# A nanobody on the arginine-rich face of a bacterial acylphosphatase

## The surface and the starting design

The nanobody covers a face of the target with two characters. One part is a greasy, shallow loop rich in proline, alanine and leucine. The other is a strand region where arginines surround a tryptophan, with a further arginine on a nearby helix. A good partner therefore has to offer small or greasy side chains in one place and polar or acidic ones in another.

The target is an acylphosphatase from Alphaproteobacteria, one of a family of small enzymes that cleave acyl phosphates. Residues are numbered sequentially along each chain, so the nanobody numbers do not follow an antibody scheme.

Target sequence: MQAVRVRIFGQVQGVGYRQWVEVTARANGLTGWVRNRADGSVEAIFQGTVVQVQQIVADCRRGPISARVSHVESEEVSFDPALAASFVRLSTV

Starting nanobody sequence: QVQLVESGGGLVQAGGSLRLSCGASGTDFEESVFGWYRQASGKQRELVASISIDGSTYYADSVKGRFTISRDNAKNTVYLQMNSLKPEDTAVYYCKAIDLGTPDNPSYWGQGTQVTVSS

The predicted pose of the binder on its target:
């Protein structure tokens, strides 16, 4: 099991990015969350198998059709079983 | 200031039931994930159950079918219903909150409540 935190920069808010992340994560059995940040970026934690986590992190470089991603920052974090119940969409912070 | 206060622990005979409560204040309750953890003497603290903001739950295999986590957003309280208790459930039980409504996603722990299951 792996956990990764990502920060996605570019034209990524208001383009269906969080919905795309939520649908993709749930379809692949990932847990964690996604939110908008006040600086215009999107932030997420993905938890799951190494293969599935690495795949969604790679997919974030493209995102949904309407997004224009400039870059993605990622870092491995500790897996948190308390976040393992679902994948959720959070309020902007 | 965030505070988590556990209650409901005590001594119970095997096969019995207890309900733990975790009252939360000072946190964004509706945007927080809550977990119940336990620590038996000489062992590492382990997750027993968690409940997410959407109400989805997770249970450790050792407690599935016997324990139920729930939340009451109106009372800012999380519960752990423990049925069919066994001596191996003896531990200090801790409530943990992860505040996902705050940029740093800070975590908070309660003080713990002792559960002792006698044979």
């Amino acid at each position: 099991m792996q956990a990764v935190r990502v920060r996605i920069f570019g034209q990524v808010q208001g383009v269906g990015y969080r919905q795309w992340v939520e649908v993709t994560a749930r379809a692949n059995g990932l847990t964690g969350w996604v939110r908008n940040r006040a600086d215009g970026s999107v932030e997420a934690i993905f938890q799951g198998t190494v293969v599935q986590v690495q795949q969604i992190v790679a997919d974030c470089r493209r995102g949904p059709i309407s997004a224009r991603v400039s870059h993605v920052e990622s870092e491995e974090v500790s897996f948190d079983p308390a976040l393992a119940a679902s994948f959720v969409r959070l309020s902007t912070v | 200031q965030v505070q988590l206060v556990e209650s409901g622990g005590g001594l119970v005979q095997a096969g019995g039931s207890l309900r733990l409560s975790c009252g939360a204040s000072g946190t964004d309750f509706e945007e927080s994930v809550f977990g119940w953890y336990r620590q038996a003497s000489g062992k590492q603290r382990e997750l027993v159950a968690s409940i997410s903001i959407d109400g989805s739950t997770y249970y450790a295999d050792s407690v599935k079918g016997r324990f139920t986590i729930s939340r009451d957003n109106a009372k800012n309280t999380v519960y752990l219903q423990m049925n069919s208790l066994k001596p191996e459930d003896t531990a200090v039980y801790y409530c943990k909150a992860i505040d996902l409504g705050t940029p740093d996603n800070p975590s908070y722990w309660g003080q713990g409540t002792q559960v002792t299951v006698s044979s």

In the starting model, CDR1 and CDR2 of the binder lie over the target's 81–86 loop and reach toward V88 and S91. The binder's V33, L47 and S50 sit against P81, A82 and L83, while its D54 pairs with the target's R26 and its E31 bonds to the backbone of S91. CDR3 runs beside the target's W33 and R35, where the binder's L100, T102 and P103 all bond to R35 through their own backbone and N105 bonds to it as well. The binder's K96 forms a salt bridge with the target's D80.

Every structure here, and every verdict on binding, comes from computation and not from an experiment.

## CDR3 beside W33 and L83

The first mutant is L100H, and it is computed to be favorable, by a plain margin; it becomes the running best. Both the old leucine and the new histidine pack on the target's W33 and L90 and keep the backbone bond to R35. Elsewhere E31 adds a bond to S91 itself, while V33 lets go of A82, K96 loses its salt bridge with D80 and I98 no longer packs on L83. The contacts do not clearly account for the gain. Histidine's ring, more polar than leucine, may suit a spot shared by a tryptophan and an arginine.

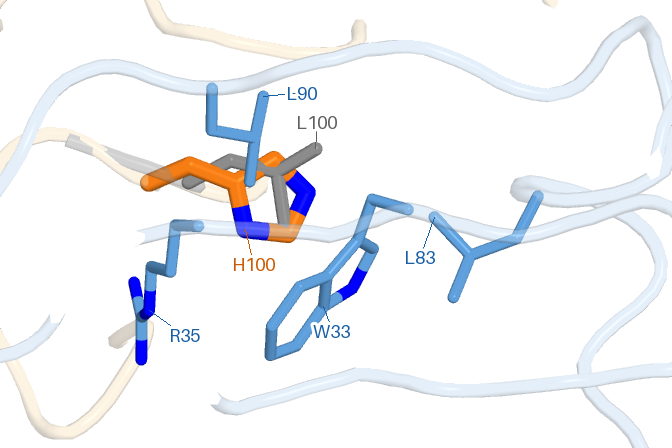
Close-up of L100H, with the old side chain in gray, the new one in orange and the target's W33, R35, L83 and L90 in blue. Dashes in these pictures mark polar contacts in a single prediction; only those that persist from model to model count as bonds in the text.

Next comes I98L, a substitution predicted to be harmless, with no real change in either direction; the running best stays as it is. I98 only grazes the target's D80, A82 and L83, and L98 settles more firmly on L83. Leucine and isoleucine are alike in size and greasiness, which probably explains the even result.

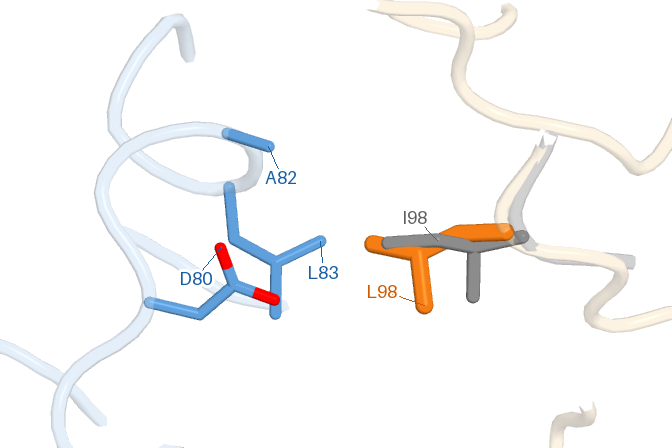
Close-up of I98L beside the target's D80, A82 and L83.

## CDR2 at A82 and R26, and the tip of CDR3

In the S50H mutant, a small CDR2 residue is replaced by a ring. It is predicted to be very harmful and is not kept. S50 nestles against the target's A82, and its side chain bonds to that residue's backbone. With H50 the model finds no dependable placement, so there are no new contacts to read. The likely problem is size: histidine is much bulkier than the serine that fits here.

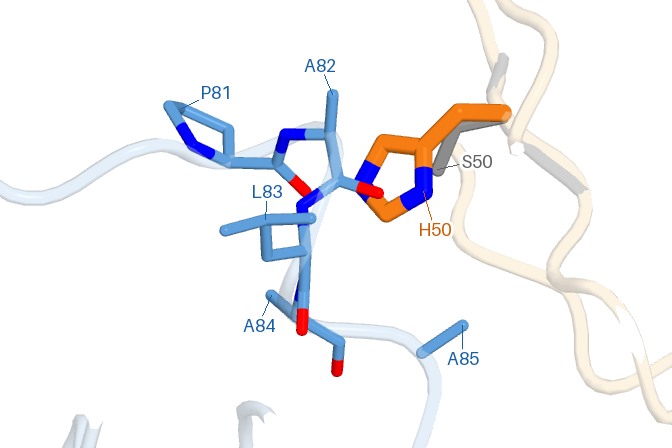
Close-up of S50H, laid onto the earlier design's pose, with the target's P81, A82, L83, A84 and A85.

G101R, at the tip of CDR3, is predicted to be harmless, and the running best is unchanged. G101 has only a glancing contact with the target's V93, and R101 does no more. Nearby, I98 now packs on L83 and P103 on R37, but neither shift moves the prediction. A side chain that hardly meets the target can probably change a good deal without much effect.

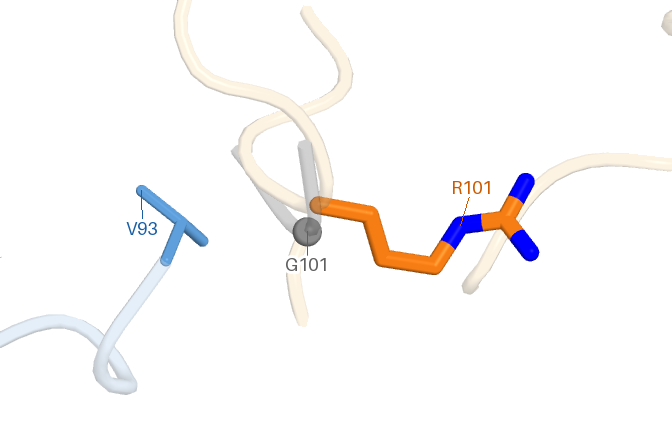
Close-up of G101R near the target's V93.

D54P changes the acidic residue of CDR2, and it is computed to be strongly unfavorable, so D54 stays. D54 makes a salt bridge with the target's R26, bonds to S86 and packs on V88. P54 keeps only the V88 contact, and the neighboring I53 loses its own hold on V88. Proline carries no charge to answer R26, which is the simplest explanation for the drop.

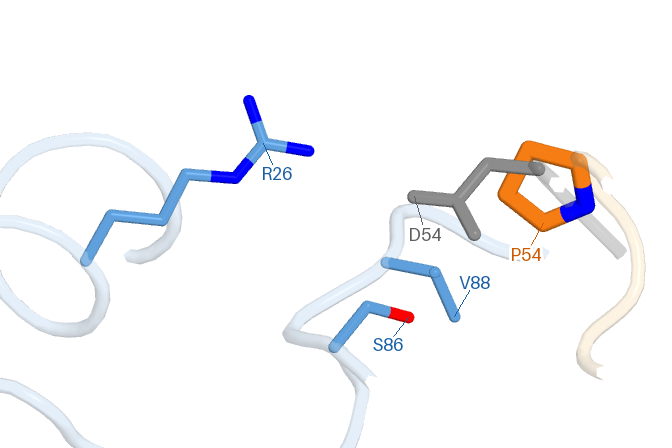
Close-up of D54P with the target's R26, S86 and V88.

## Combined substitutions across the three loops

The E31L/Y58N/P103I mutant touches all three loops at once. It is predicted to be very harmful, and none of its substitutions is carried forward. In the running best, E31 bonds to the target's S91, Y58 packs on A85, and P103 packs on V93 while its backbone bonds to R35. The mutant's pose is too uncertain to show what replaces these contacts. Leucine cannot make the polar bond that E31 makes, but the three changes came together and the blame cannot be divided.

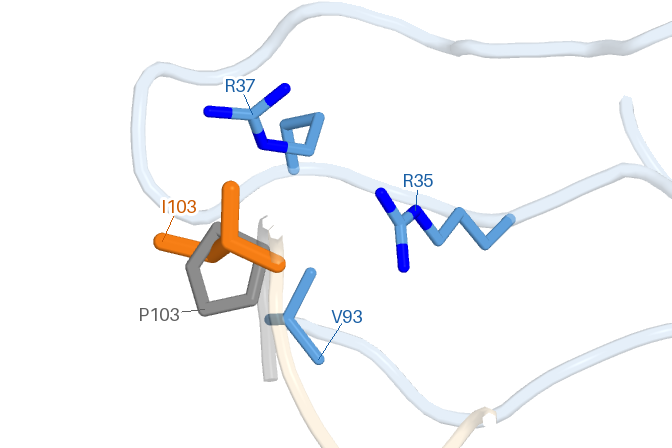
Close-up of P103I from the E31L/Y58N/P103I mutant, with the target's R35, R37 and V93.

D54Y/S56M/T57V keeps to CDR2, and it too is computed to be unfavorable by a large margin; the running best stands. D54 holds R26 and S86, S56 packs on the target's A85, and T57 only grazes A85. Again the model offers no trustworthy pose. Losing the charge opposite R26 is a plausible cause, in line with D54P, though S56M and T57V may contribute.

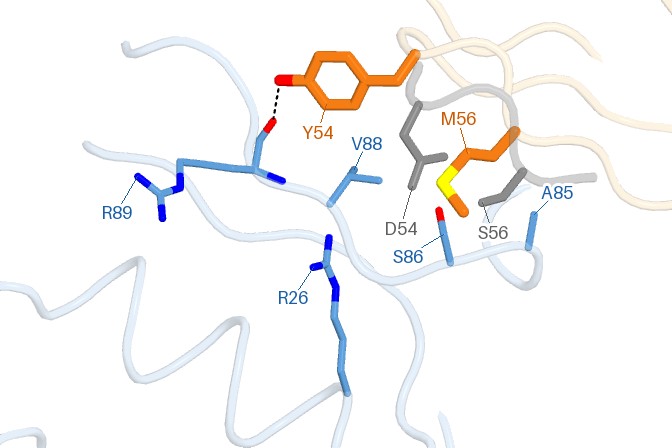
Close-up of D54Y and S56M with the target's R26, A85, S86, V88 and R89.

With S52L/Y58R/I98L, the changes span CDR2 and CDR3. The mutant is predicted to be very harmful and is set aside. S52 lies lightly against the target's A85, S86 and V88, Y58 packs on A85, and I98 grazes D80, A82 and L83. Where the new side chains go is unclear. Since I98L alone is predicted to be harmless, suspicion falls on S52L, Y58R or the combination.

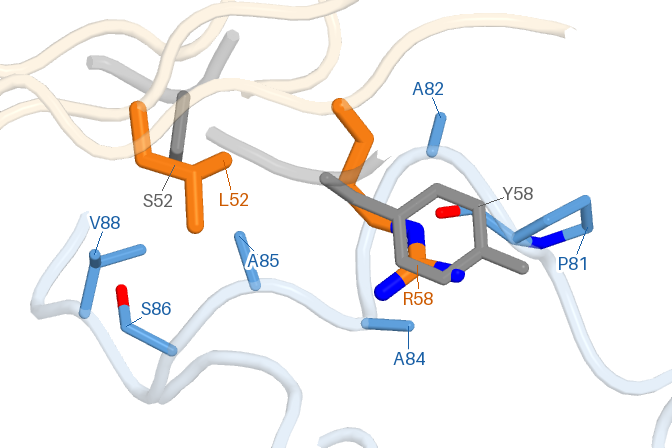
Close-up of S52L and Y58R with the target's P81, A82, A84, A85, S86 and V88.

## Position 58 beside P81 and A85

Y58N on its own is predicted to be helpful, a plain improvement, and it joins L100H in the running best. Y58 only packs on the target's A85. N58 keeps that contact and adds a side-chain bond to the backbone of P81. A small polar side chain probably suits this spot because it can pair with exposed backbone. The result also suggests that Y58N is not what sinks the earlier triple mutant.

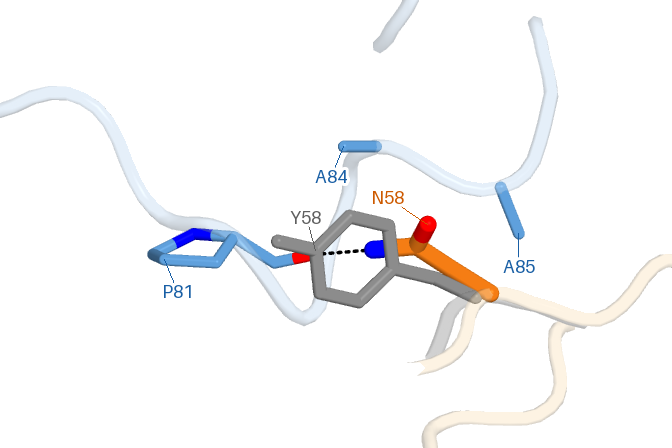
Close-up of Y58N with the target's P81, A84 and A85.

V33M/S52T/N58I returns to the same area, and it is computed to be strongly unfavorable; N58 stays. M33 still packs on the target's A82 and L83, and T52 rests as lightly on A85, S86 and V88 as S52 does. I58 packs on A84 and A85 but gives up the bond to P81, while L47 gains contact with A82. The lost bond is the clearest difference, since isoleucine has no polar group to make it, but the three substitutions are not separated.

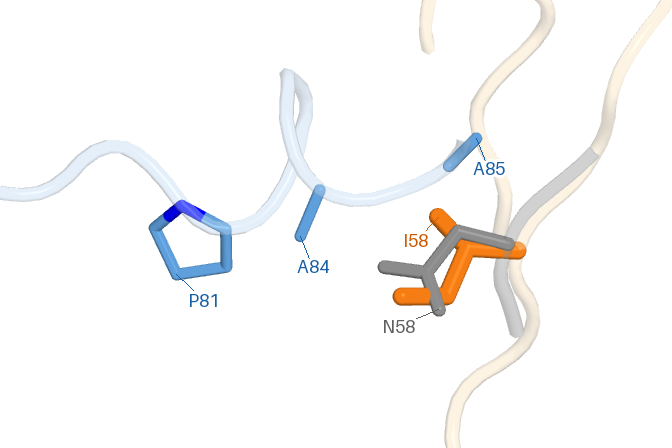
Close-up of N58I with the target's P81, A84 and A85.

## The rim at S91 and the core of CDR3

E31T/I53M/N105I alters one residue in each loop. It is predicted to be very harmful, and the running best holds. T31 keeps no steady contact where E31 bonds to the target's S91. M53 packs on L90 but no longer on V88, and I105 packs on W33 and R35 instead of bonding to R35. H100 gains a bond to W33, yet V33 loses L83 and D54 loses both R26 and S86. The mutant trades polar contacts for greasy ones on an arginine-rich surface, a likely reason for the fall, though no single substitution can be held responsible.

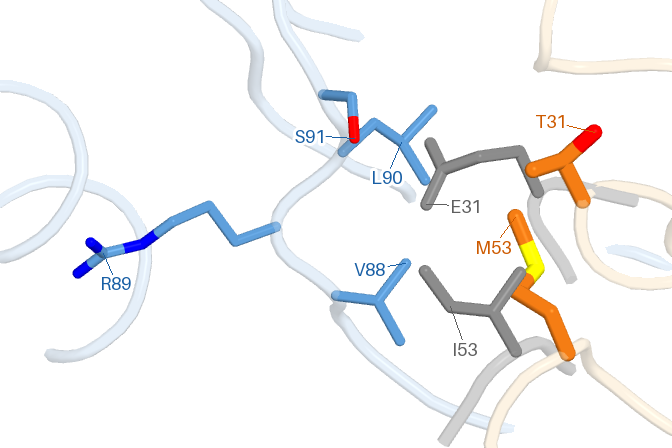
Close-up of I53M and E31T with the target's V88, R89, L90 and S91.

I98M is a single change in CDR3, and it is computed to be strongly unfavorable, so I98 remains. I98 packs on the target's L83; M98 packs on both A82 and L83, and L47 also picks up A82. The contacts therefore do not explain the result. Methionine's longer, more flexible chain may carry a cost that they fail to show.

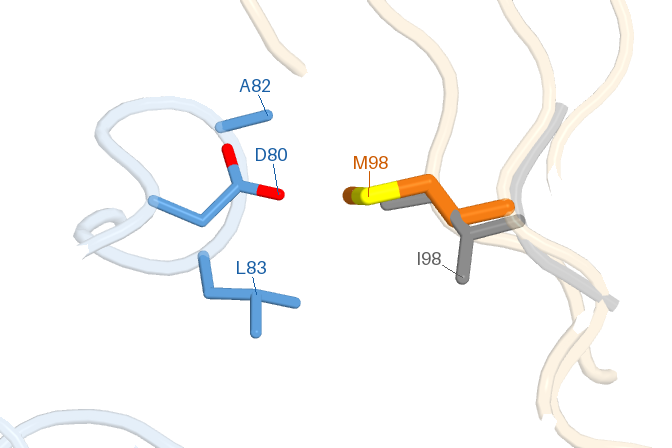
Close-up of I98M with the target's D80, A82 and L83.

H100Y swaps one ring for another, and it is predicted to be harmful, plainly but not drastically; H100 is retained. Y100 still packs on the target's W33 and L90 and adds L83, but the backbone bond to R35 disappears. V33 also loses L83, and I53 loses V88. Tyrosine is larger than histidine, and the extra bulk may disturb its surroundings.

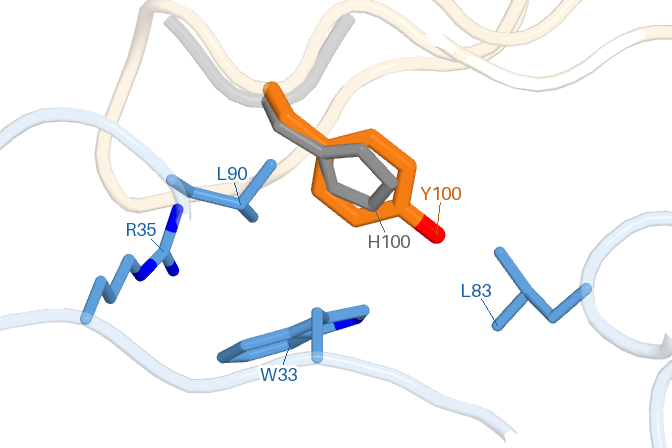
Close-up of H100Y with the target's W33, R35, L83 and L90.

E31H/N58Y/H100L restores two starting residues and changes a third. It is computed to be unfavorable by a large margin, and the running best is untouched. H31 only skims the target's S91, Y58 packs on A84 and A85 without the P81 bond, and L100 gains L83 but loses its backbone bond to R35. N105 also drops R35 and I53 drops L90, while K96 regains its salt bridge with D80. Undoing two substitutions that were each predicted to help probably explains much of this; the share due to E31H is unknown.

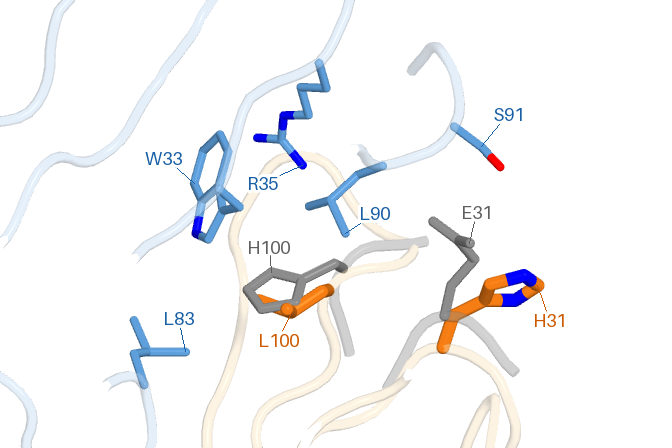
Close-up of H100L and E31H with the target's W33, R35, L83, L90 and S91.

## The CDR2 stretch over A85, S86 and L90

S52Q/I53Q/T57A changes three CDR2 residues together. It is predicted to be helpful, by a plain margin, and all three substitutions enter the running best. Q52 packs on the target's L83 and S86, and its side chain bonds to the backbone of A85 and S86, where S52 has only light contact. Q53 keeps L90 but leaves V88, and A57 grazes A85 much as T57 does. H100 gains a bond to W33, while N58 stops packing on A85. Glutamine's longer polar side chain at 52 is the likeliest source of the gain, though the three are not tested apart.

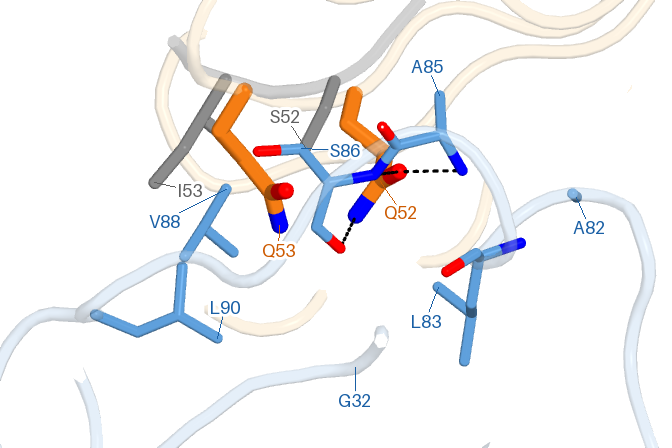
Close-up of S52Q and I53Q with the target's G32, A82, L83, A85, S86, V88 and L90.

S56T adds a single methyl-bearing side chain, and it is predicted to be harmless, leaving S56 in place. S56 packs on the target's A85; T56 packs on A85 and S86, and N58 regains A85. Threonine is only slightly larger than serine and still polar, which fits the absence of any real change.

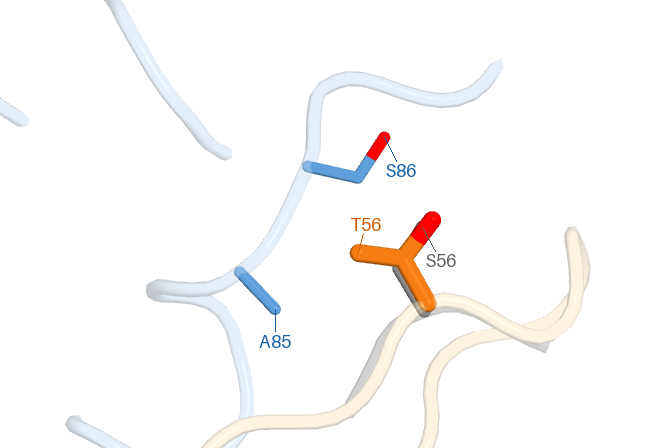
Close-up of S56T with the target's A85 and S86.

## The final design

The overall best design is the starting nanobody with S52Q, I53Q, T57A, Y58N and L100H. It is computed to be far more favorable than the start, and its modelled interface is confident. Whether it binds in reality is unknown.

Final nanobody sequence: QVQLVESGGGLVQAGGSLRLSCGASGTDFEESVFGWYRQASGKQRELVASIQQDGSANYADSVKGRFTISRDNAKNTVYLQMNSLKPEDTAVYYCKAIDHGTPDNPSYWGQGTQVTVSS

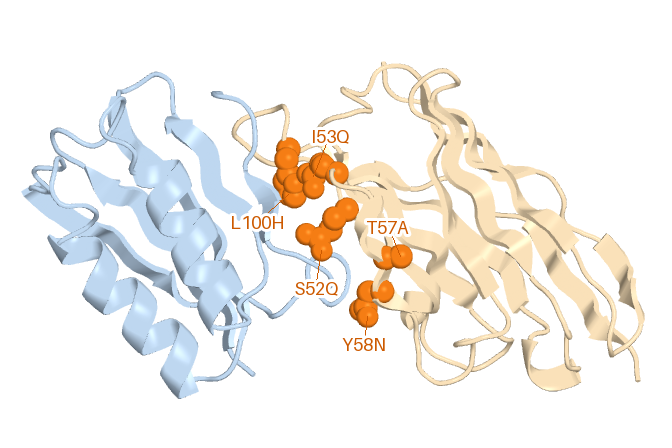
The whole final complex, with the target in pale blue, the binder in pale orange and the side chains that differ from the start as orange spheres.

## What this target wants from a binder

The predictions favor an acid at binder position 54, facing the target's R26 and S86. Proline there is predicted to be very harmful, and the mutant with tyrosine fares no better. Position 50 calls for something small, such as serine, against A82; histidine is computed to be strongly unfavorable.

Around the alanine-rich loop, the predictions favor polar side chains that reach the target's backbone. Asparagine at 58 has the firmest support, because it is tested alone. Glutamine at 52 looks promising, but it arrives with I53Q and T57A. Greasy replacements at 52 or 58 appear only in combinations predicted to be very harmful.

In CDR3, histidine at 100 is favored over leucine and tyrosine beside W33 and R35. Position 98 accepts isoleucine or leucine against L83, but not methionine. Glutamate at 31 and asparagine at 105 supply polar contacts to S91 and R35; every mutant that replaces either is predicted to be very harmful, though always alongside other changes. Positions 56 and 101 look tolerant, at least to threonine and arginine, so they are better places for adjustment than for seeking large gains.

The main thing to avoid is giving up a polar contact for a greasy one. Extra packing alone does not reliably improve the prediction here, as methionine at 98 and tyrosine at 100 both show.